User: The target is a superoxide dismutase copper/zinc binding domain-containing protein from Clupeocephala.

Target sequence: INMKLVSTLGSWFGPGVSTGQIQFYQSVPNGPTNISVSLSNLNAMAGGYHVHILPIKPNSSEPCSAANIRGHYNPLSVNITLSPPPGNGTVDQYEIGDISGKFGLLTGLNQAQELYRDSNLPLTGPHSIVGRSVVIHYSNGFGFLCMHLHRKNGVLNILNFTI

Starting nanobody, numbered sequentially along the chain: AVQLQASGGGFVQPGGSLRLSCAASGFTSHLLTMGWFRQAPGKEREFVSAIILSRGSTYYADSVKGRFTISRDNSKNTVYLQMNSLRAEDTATYYCAASEFNNHRHQSDYDYWGQGTQVTVSS

Modelled complex:
Amino acid sequence: INMKLVSTLGSWFGPGVSTGQIQFYQSVPNGPTNISVSLSNLNAMAGGYHVHILPIKPNSSEPCSAANIRGHYNPLSVNITLSPPPGNGTVDQYEIGDISGKFGLLTGLNQAQELYRDSNLPLTGPHSIVGRSVVIHYSNGFGFLCMHLHRKNGVLNILNFTI
Amino acid sequence: AVQLQASGGGFVQPGGSLRLSCAASGFTSHLLTMGWFRQAPGKEREFVSAIILSRGSTYYADSVKGRFTISRDNSKNTVYLQMNSLRAEDTATYYCAASEFNNHRHQSDYDYWGQGTQVTVSS
Repeated sequence: INMKLVSTLGSWFGPGVSTGQIQFYQSVPNGPTNISVSLSNLNAMAGGYHVHILPIKPNSSEPCSAANIRGHYNPLSVNITLSPPPGNGTVDQYEIGDISGKFGLLTGLNQAQELYRDSNLPLTGPHSIVGRSVVIHYSNGFGFLCMHLHRKNGVLNILNFTI
Repeated sequence: AVQLQASGGGFVQPGGSLRLSCAASGFTSHLLTMGWFRQAPGKEREFVSAIILSRGSTYYADSVKGRFTISRDNSKNTVYLQMNSLRAEDTATYYCAASEFNNHRHQSDYDYWGQGTQVTVSS
């Protein structure tokens, strides 16, 4: 039974000195995806955060822009005008990539240490997030920070044995 | 294991107030979220409110916004639900719940449950 880890890696593109990673992993095959958010030095600049369609292209003057990485990852064409406020709905009521819609905004935070379970964010198959990007937006919706999503092997087996 | 003890229920007239308490004991270091649900006879258990223990972020069902306030003590082992402007439709058994995840909205998000405390709002 294969366990998958998908993670941001390295330094965030964008202004400032923010650090940390967002990791996505499954404890069991075809089970929900755990989302570990560990971010620091956001300086209360962040608002929403989402998976975006494309990876970051090299040498872009605006790496976190829609021109570089396209829009929010929404392969099931969820109508976002019908989505409840952030944190108030079920995971199926939001775009697959809408992490802050599902679990709440980063508004006002300098740091985030969060662990979520998401049954609607695949790491395999046709709607997989692997190889795409994550954008942390300003409160006004413009891209603030962004990073590629990378697949890593083997880490999830270690987590299964820590109990 | 984690045990949750809810208290503070009672009988109150419409427009009145009550404060519920929920104390967590046992292996509480892994808890990330605590919340309140309620269930009236013949109805499904429904979300009332939740708090993220580390940062204090709060969430409320639309039916209680502006009337109920969730809070925590300094130890983060006890949460409170201040219920103001109570209405007859608030009558229910109120259950405290806790989760090892920051998911907060649905009963399936919660790993541990208290036995509940009765709130009755009647003239």

All structures and binding effects here are computed predictions, not laboratory measurements.

What happens in the first trial, with binder mutations H104P and R105Y?

Expert: Predicted binding is weaker, so the start remains the running best. In CDR3, H104 hydrogen-bonds to the backbone of target G87, whereas proline has no donor and makes no lasting contact. Y105 still bonds to target N88, and binder L32 gains contact with target I163, but binder N103 loses its packing against target Y116 and R117. Proline may distort the loop, though neither mutation is tested alone.

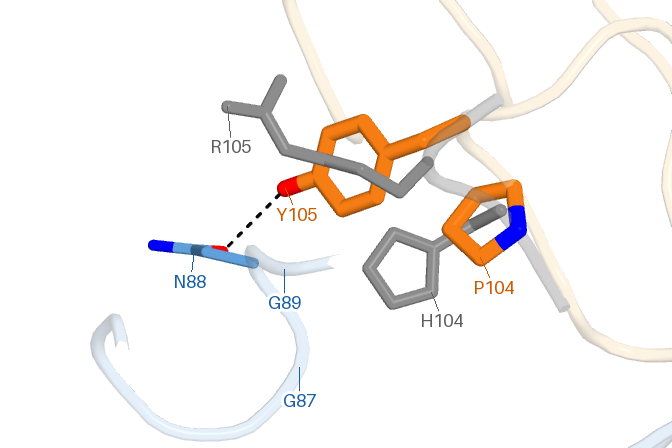
H104P and R105Y near target G87, N88 and G89, with old side chains gray, new ones orange and target residues blue. Each close-up shows one of several predicted models, with close polar atoms joined by dashes; a bond that most other predictions lack is treated as absent in the text.

User: What about R105G with H106E?

Expert: This pair is predicted to be neutral and is not carried forward. R105 and H106 hydrogen-bond to the backbones of target N88 and G89, respectively. Glycine has no steady contact, and glutamate only grazes target T90, suggesting that the original bonds to this loop contribute little.

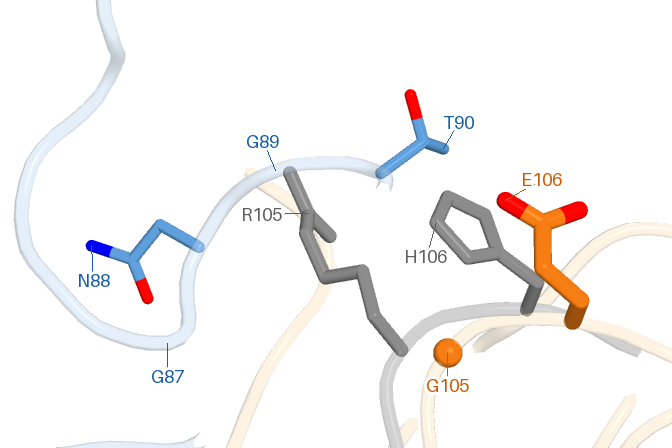
R105G and H106E beside target G87 through T90.

User: How do N102I and N103P fare?

Expert: Predicted affinity decreases sharply. These CDR3 asparagines lie along a target strand, N102 hydrogen-bonding to its backbone at L115 and N103 at R117. The variant cannot be placed reliably, so its contacts are unknown. Both replacements lack the side-chain amide, and proline also restricts the backbone, which plausibly spoils the fit.

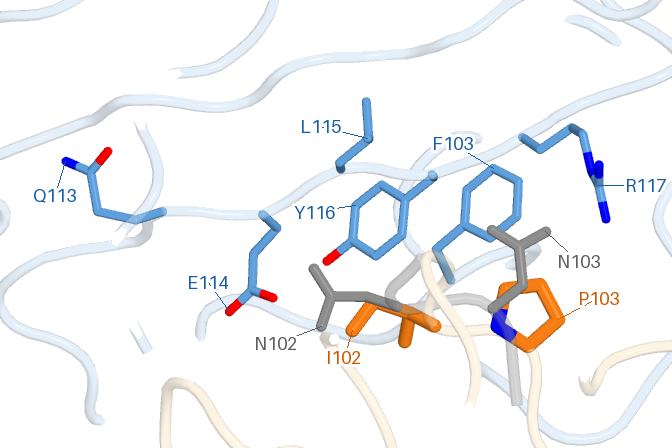
N102I and N103P with target F103 and Q113 through R117.

User: And N102T with H106Q?

Expert: The pair is predicted to be deleterious. T102 keeps the hydrogen bonds to target L115 and trades packing against target E114 for a hydrogen bond. Q106 still rests on target T90 but loses histidine's bond to target G89. Since H106E gives up that bond in a neutral trial, the contacts do not clearly explain this result.

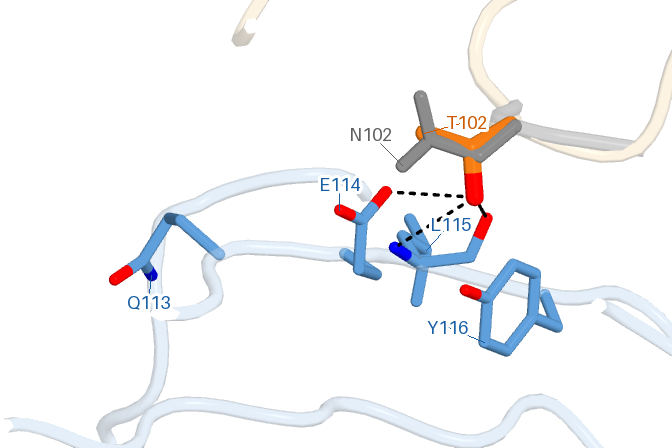
N102T beside target Q113 through Y116.

User: What do L32Y and I52K do?

Expert: They weaken predicted binding. In CDR1, L32 brushes target L115, and tyrosine merely brushes Q113 instead. In CDR2, I52 hardly reaches target E114, while lysine hydrogen-bonds to target Y116 and the F103 backbone. Binder R55 also gains a bond to the backbone of target L105. These added contacts leave the decline unexplained.

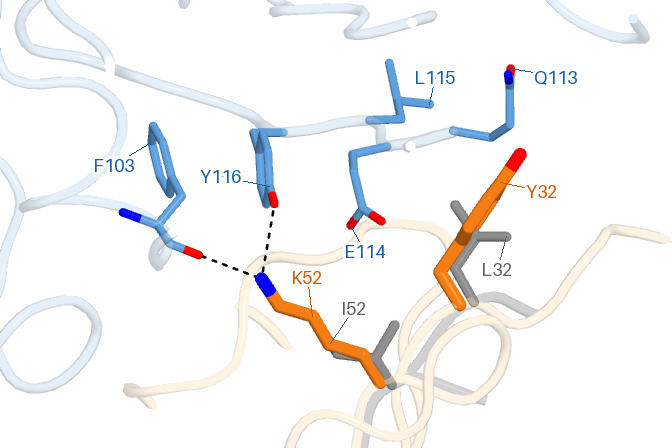
L32Y and I52K with target F103 and Q113 through Y116.

User: What comes of R105Y and H106T?

Expert: Predicted affinity increases, and this variant becomes the running best. Y105 preserves arginine's hydrogen bond to the target N88 backbone and extends its packing across N88, G89 and T90. Binder framework residue Y60 gains a backbone hydrogen bond to N88 too. T106 gives up the bond to G89 and only skims T90. A flat ring probably suits this glycine-rich loop, although Y105 also appears in the first trial, so its neighbors seem to matter.

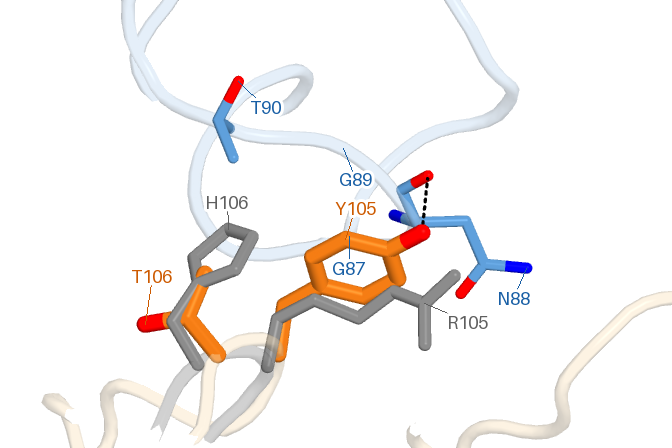
R105Y and H106T against target G87 through T90.

User: From there, what about I52V and N103F?

Expert: Predicted binding is much weaker, with no dependable arrangement of the complex. I52 has only a marginal contact with target E114, but binder N103 nestles against target F103, Y116 and R117 and bonds to the R117 backbone. Phenylalanine is bulkier and its side chain cannot make that bond, so it is the likelier cause.

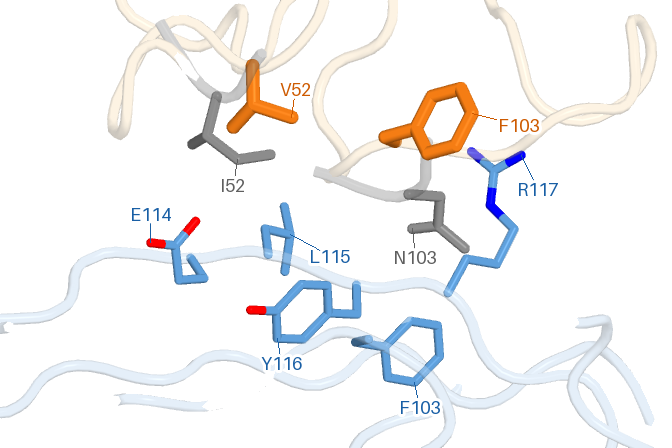
I52V and N103F near target F103 and E114 through R117.

User: How about N103M with H104S?

Expert: These are predicted to be strongly deleterious, and the binder's position becomes uncertain. The original side chains bond to the target backbone at R117 and G87. Methionine is flexible but has no side-chain donor, and serine may be too short to stand in for histidine.

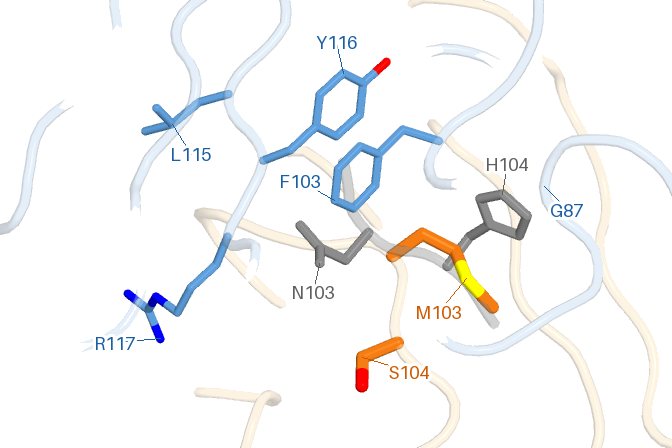
N103M and H104S with target G87, F103 and L115 through R117.

User: And N103Y with Y105L?

Expert: Predicted affinity falls steeply, and no reliable complex emerges. Tyrosine can donate a hydrogen bond, but probably not from where the compact N103 reaches the target R117 backbone. Y105L also removes the ring that covers target N88 through T90, so both sites may suffer.

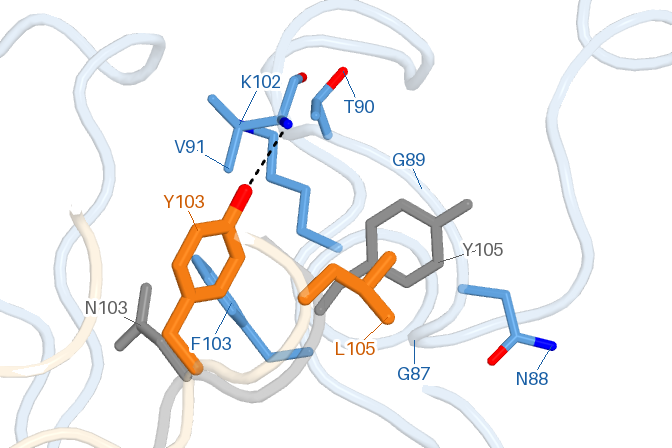
N103Y and Y105L near target G87 through V91, K102 and F103.

User: What is the effect of Y59L and F101E?

Expert: Predicted binding is far weaker, and the new contacts cannot be assigned. In the running best, Y59 in CDR2 lies against target G87 and G104, while F101 in CDR3 covers target L115, Y116 and R117. Both rings disappear, and burying a charge in place of F101 could be especially costly.

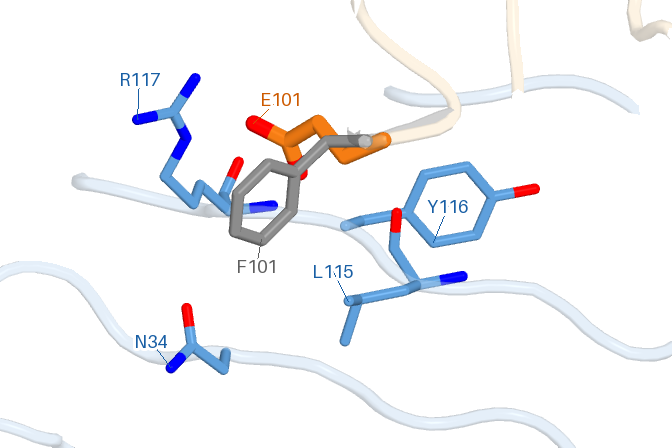
F101E, with the variant laid onto the earlier design's pose, beside target N34 and L115 through R117.

User: What happens with L32R and D111E?

Expert: The pair is predicted to be beneficial, and both mutations join the running best. Where leucine only brushes target L115, R32 packs against it and hydrogen-bonds to the target Q113 backbone. In CDR3, D111 scarcely reaches target R117, whereas glutamate, one methylene longer, forms a salt bridge with it. Added reach may help at either position.

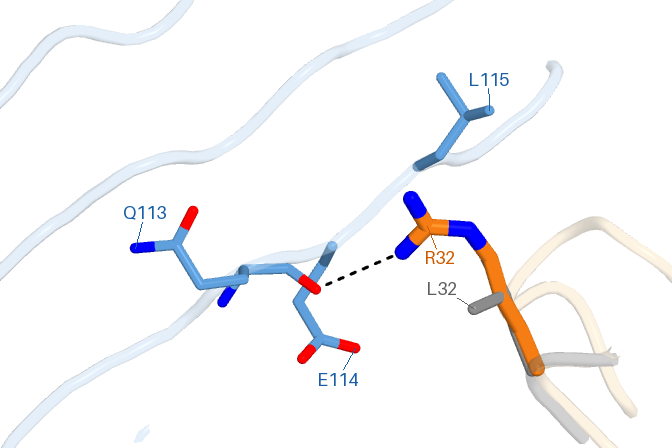
L32R beside target Q113, E114 and L115.

User: How do R32E and N102L compare with that?

Expert: Predicted affinity decreases greatly, leaving no trustworthy placement. Glutamate cannot donate arginine's hydrogen bond to target Q113 and may be repelled by the neighboring E114. Leucine resembles N102 in size but lacks the amide that bonds to target L115.

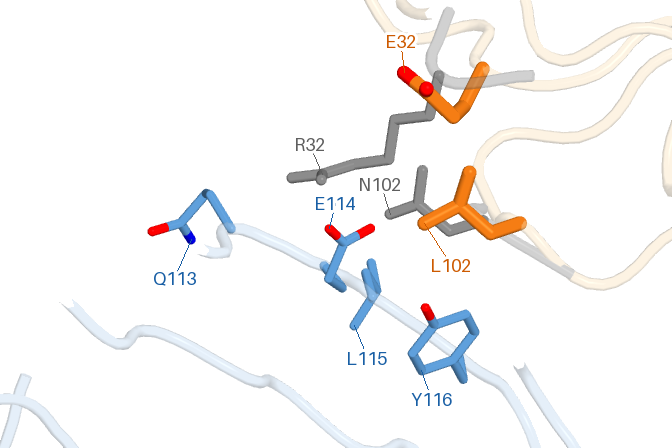
R32E and N102L along target Q113 through Y116.

User: What about N103W and H104S?

Expert: A large loss of binding is predicted, with the geometry unresolved. Tryptophan likely crowds the space that N103 fills between target F103, Y116 and R117, and serine may miss target G87. Every N103 replacement so far fares very poorly, although always alongside another mutation.

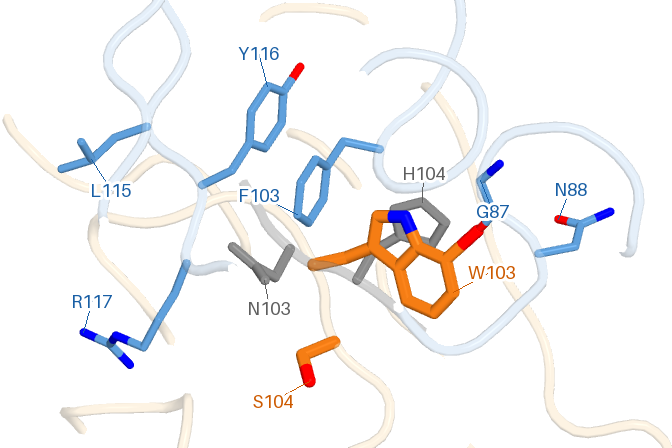
N103W and H104S with target G87, N88, F103 and L115 through R117.

User: And Y105L with T106Q?

Expert: Predicted binding is weaker. The binder's leucine still touches target N88 and G89, but loses tyrosine's hydrogen bond to N88 and its contact with T90. Q106 packs against T90 more fully than threonine does. Elsewhere, binder Y60 loses its bond to N88, and binder N103 parts from target F103, hinting that tyrosine helps seat the surrounding interface.

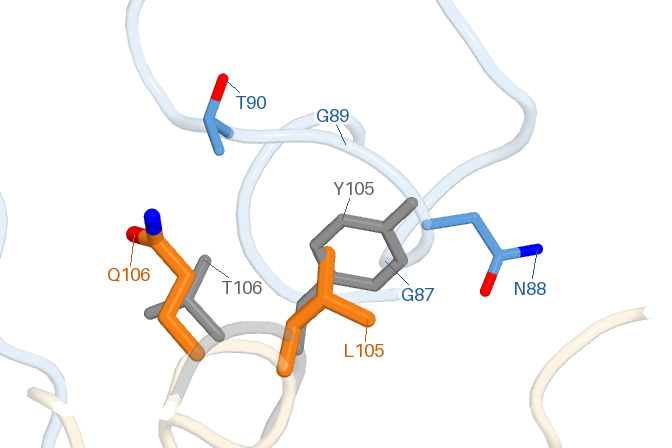
Y105L and T106Q beside target G87 through T90.

User: What do R32N and N102F give?

Expert: They are predicted to be highly deleterious. The shorter N32 loses arginine's contacts with target Q113 and L115. F102 packs along target E114 through Y116 and keeps the main-chain pairing with L115, but not the side-chain hydrogen bond. Binder Y105 also loses its bond to target N88. Hydrophobic packing apparently cannot make up for these polar contacts.

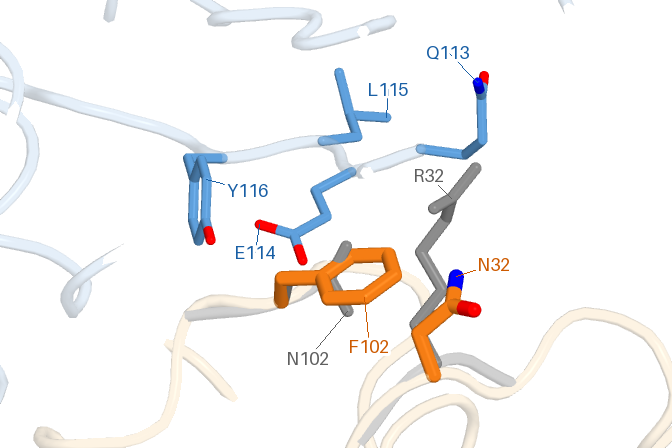
R32N and N102F against target Q113 through Y116.

User: How does I52K fare with R55H?

Expert: Predicted binding is stronger, making this the running best. K52 swaps isoleucine's faint contact with target E114 for a hydrogen bond to the target F103 backbone. Also in CDR2, H55 keeps the packing on target L109 and replaces arginine's salt bridge to E114 with a hydrogen bond. Binder Y59 regains contact with target G87 and G104. I52K also occurs in the unfavorable pair with L32Y, so any benefit seems to depend on context; perhaps lysine fits better without a positive R55 nearby.

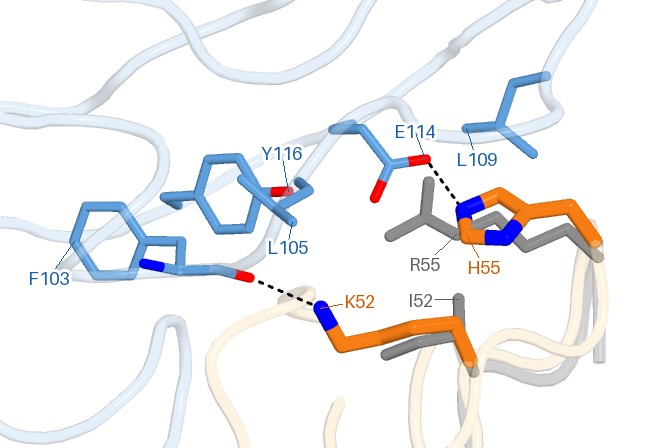
I52K and R55H with target F103, L105, L109, E114 and Y116.

User: Which design is best overall?

Expert: The one carrying L32R, I52K, R55H, R105Y, H106T and D111E. Its predicted binding is far stronger than the start's, and its interface is modelled with confidence.

Its sequence: AVQLQASGGGFVQPGGSLRLSCAASGFTSHLRTMGWFRQAPGKEREFVSAIKLSHGSTYYADSVKGRFTISRDNSKNTVYLQMNSLRAEDTATYYCAASEFNNHYTQSDYEYWGQGTQVTVSS

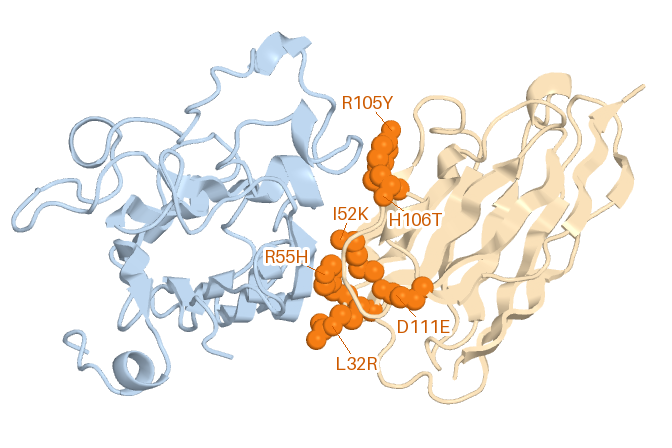
The whole final complex, with the target pale blue, the binder pale orange and side chains that differ from the start as orange spheres.

User: What does this target want from a binder?

Expert: The predictions favor hydrogen bonds to its exposed backbone, supported by aromatic packing. Because the mutations come in pairs, individual preferences are inferences.

Along the target strand from Q113 to R117, they favor an aromatic ring at binder position 101 and compact amides at 102 and 103, flanked by a long donor, R32, and a long acid, E111. Against the target loop from G87 to T90, they favor binder H104 and Y105, supported by Y59 and Y60, while position 106 needs little contact. Binder K52 and H55 are favored together, supplying polar contacts to target F103 and E114.

The predictions argue against bulky or nonpolar replacements at binder positions 102 and 103, proline at 103 or 104, and acids at 32 or 101. Extra contacts alone do not guarantee stronger predicted binding.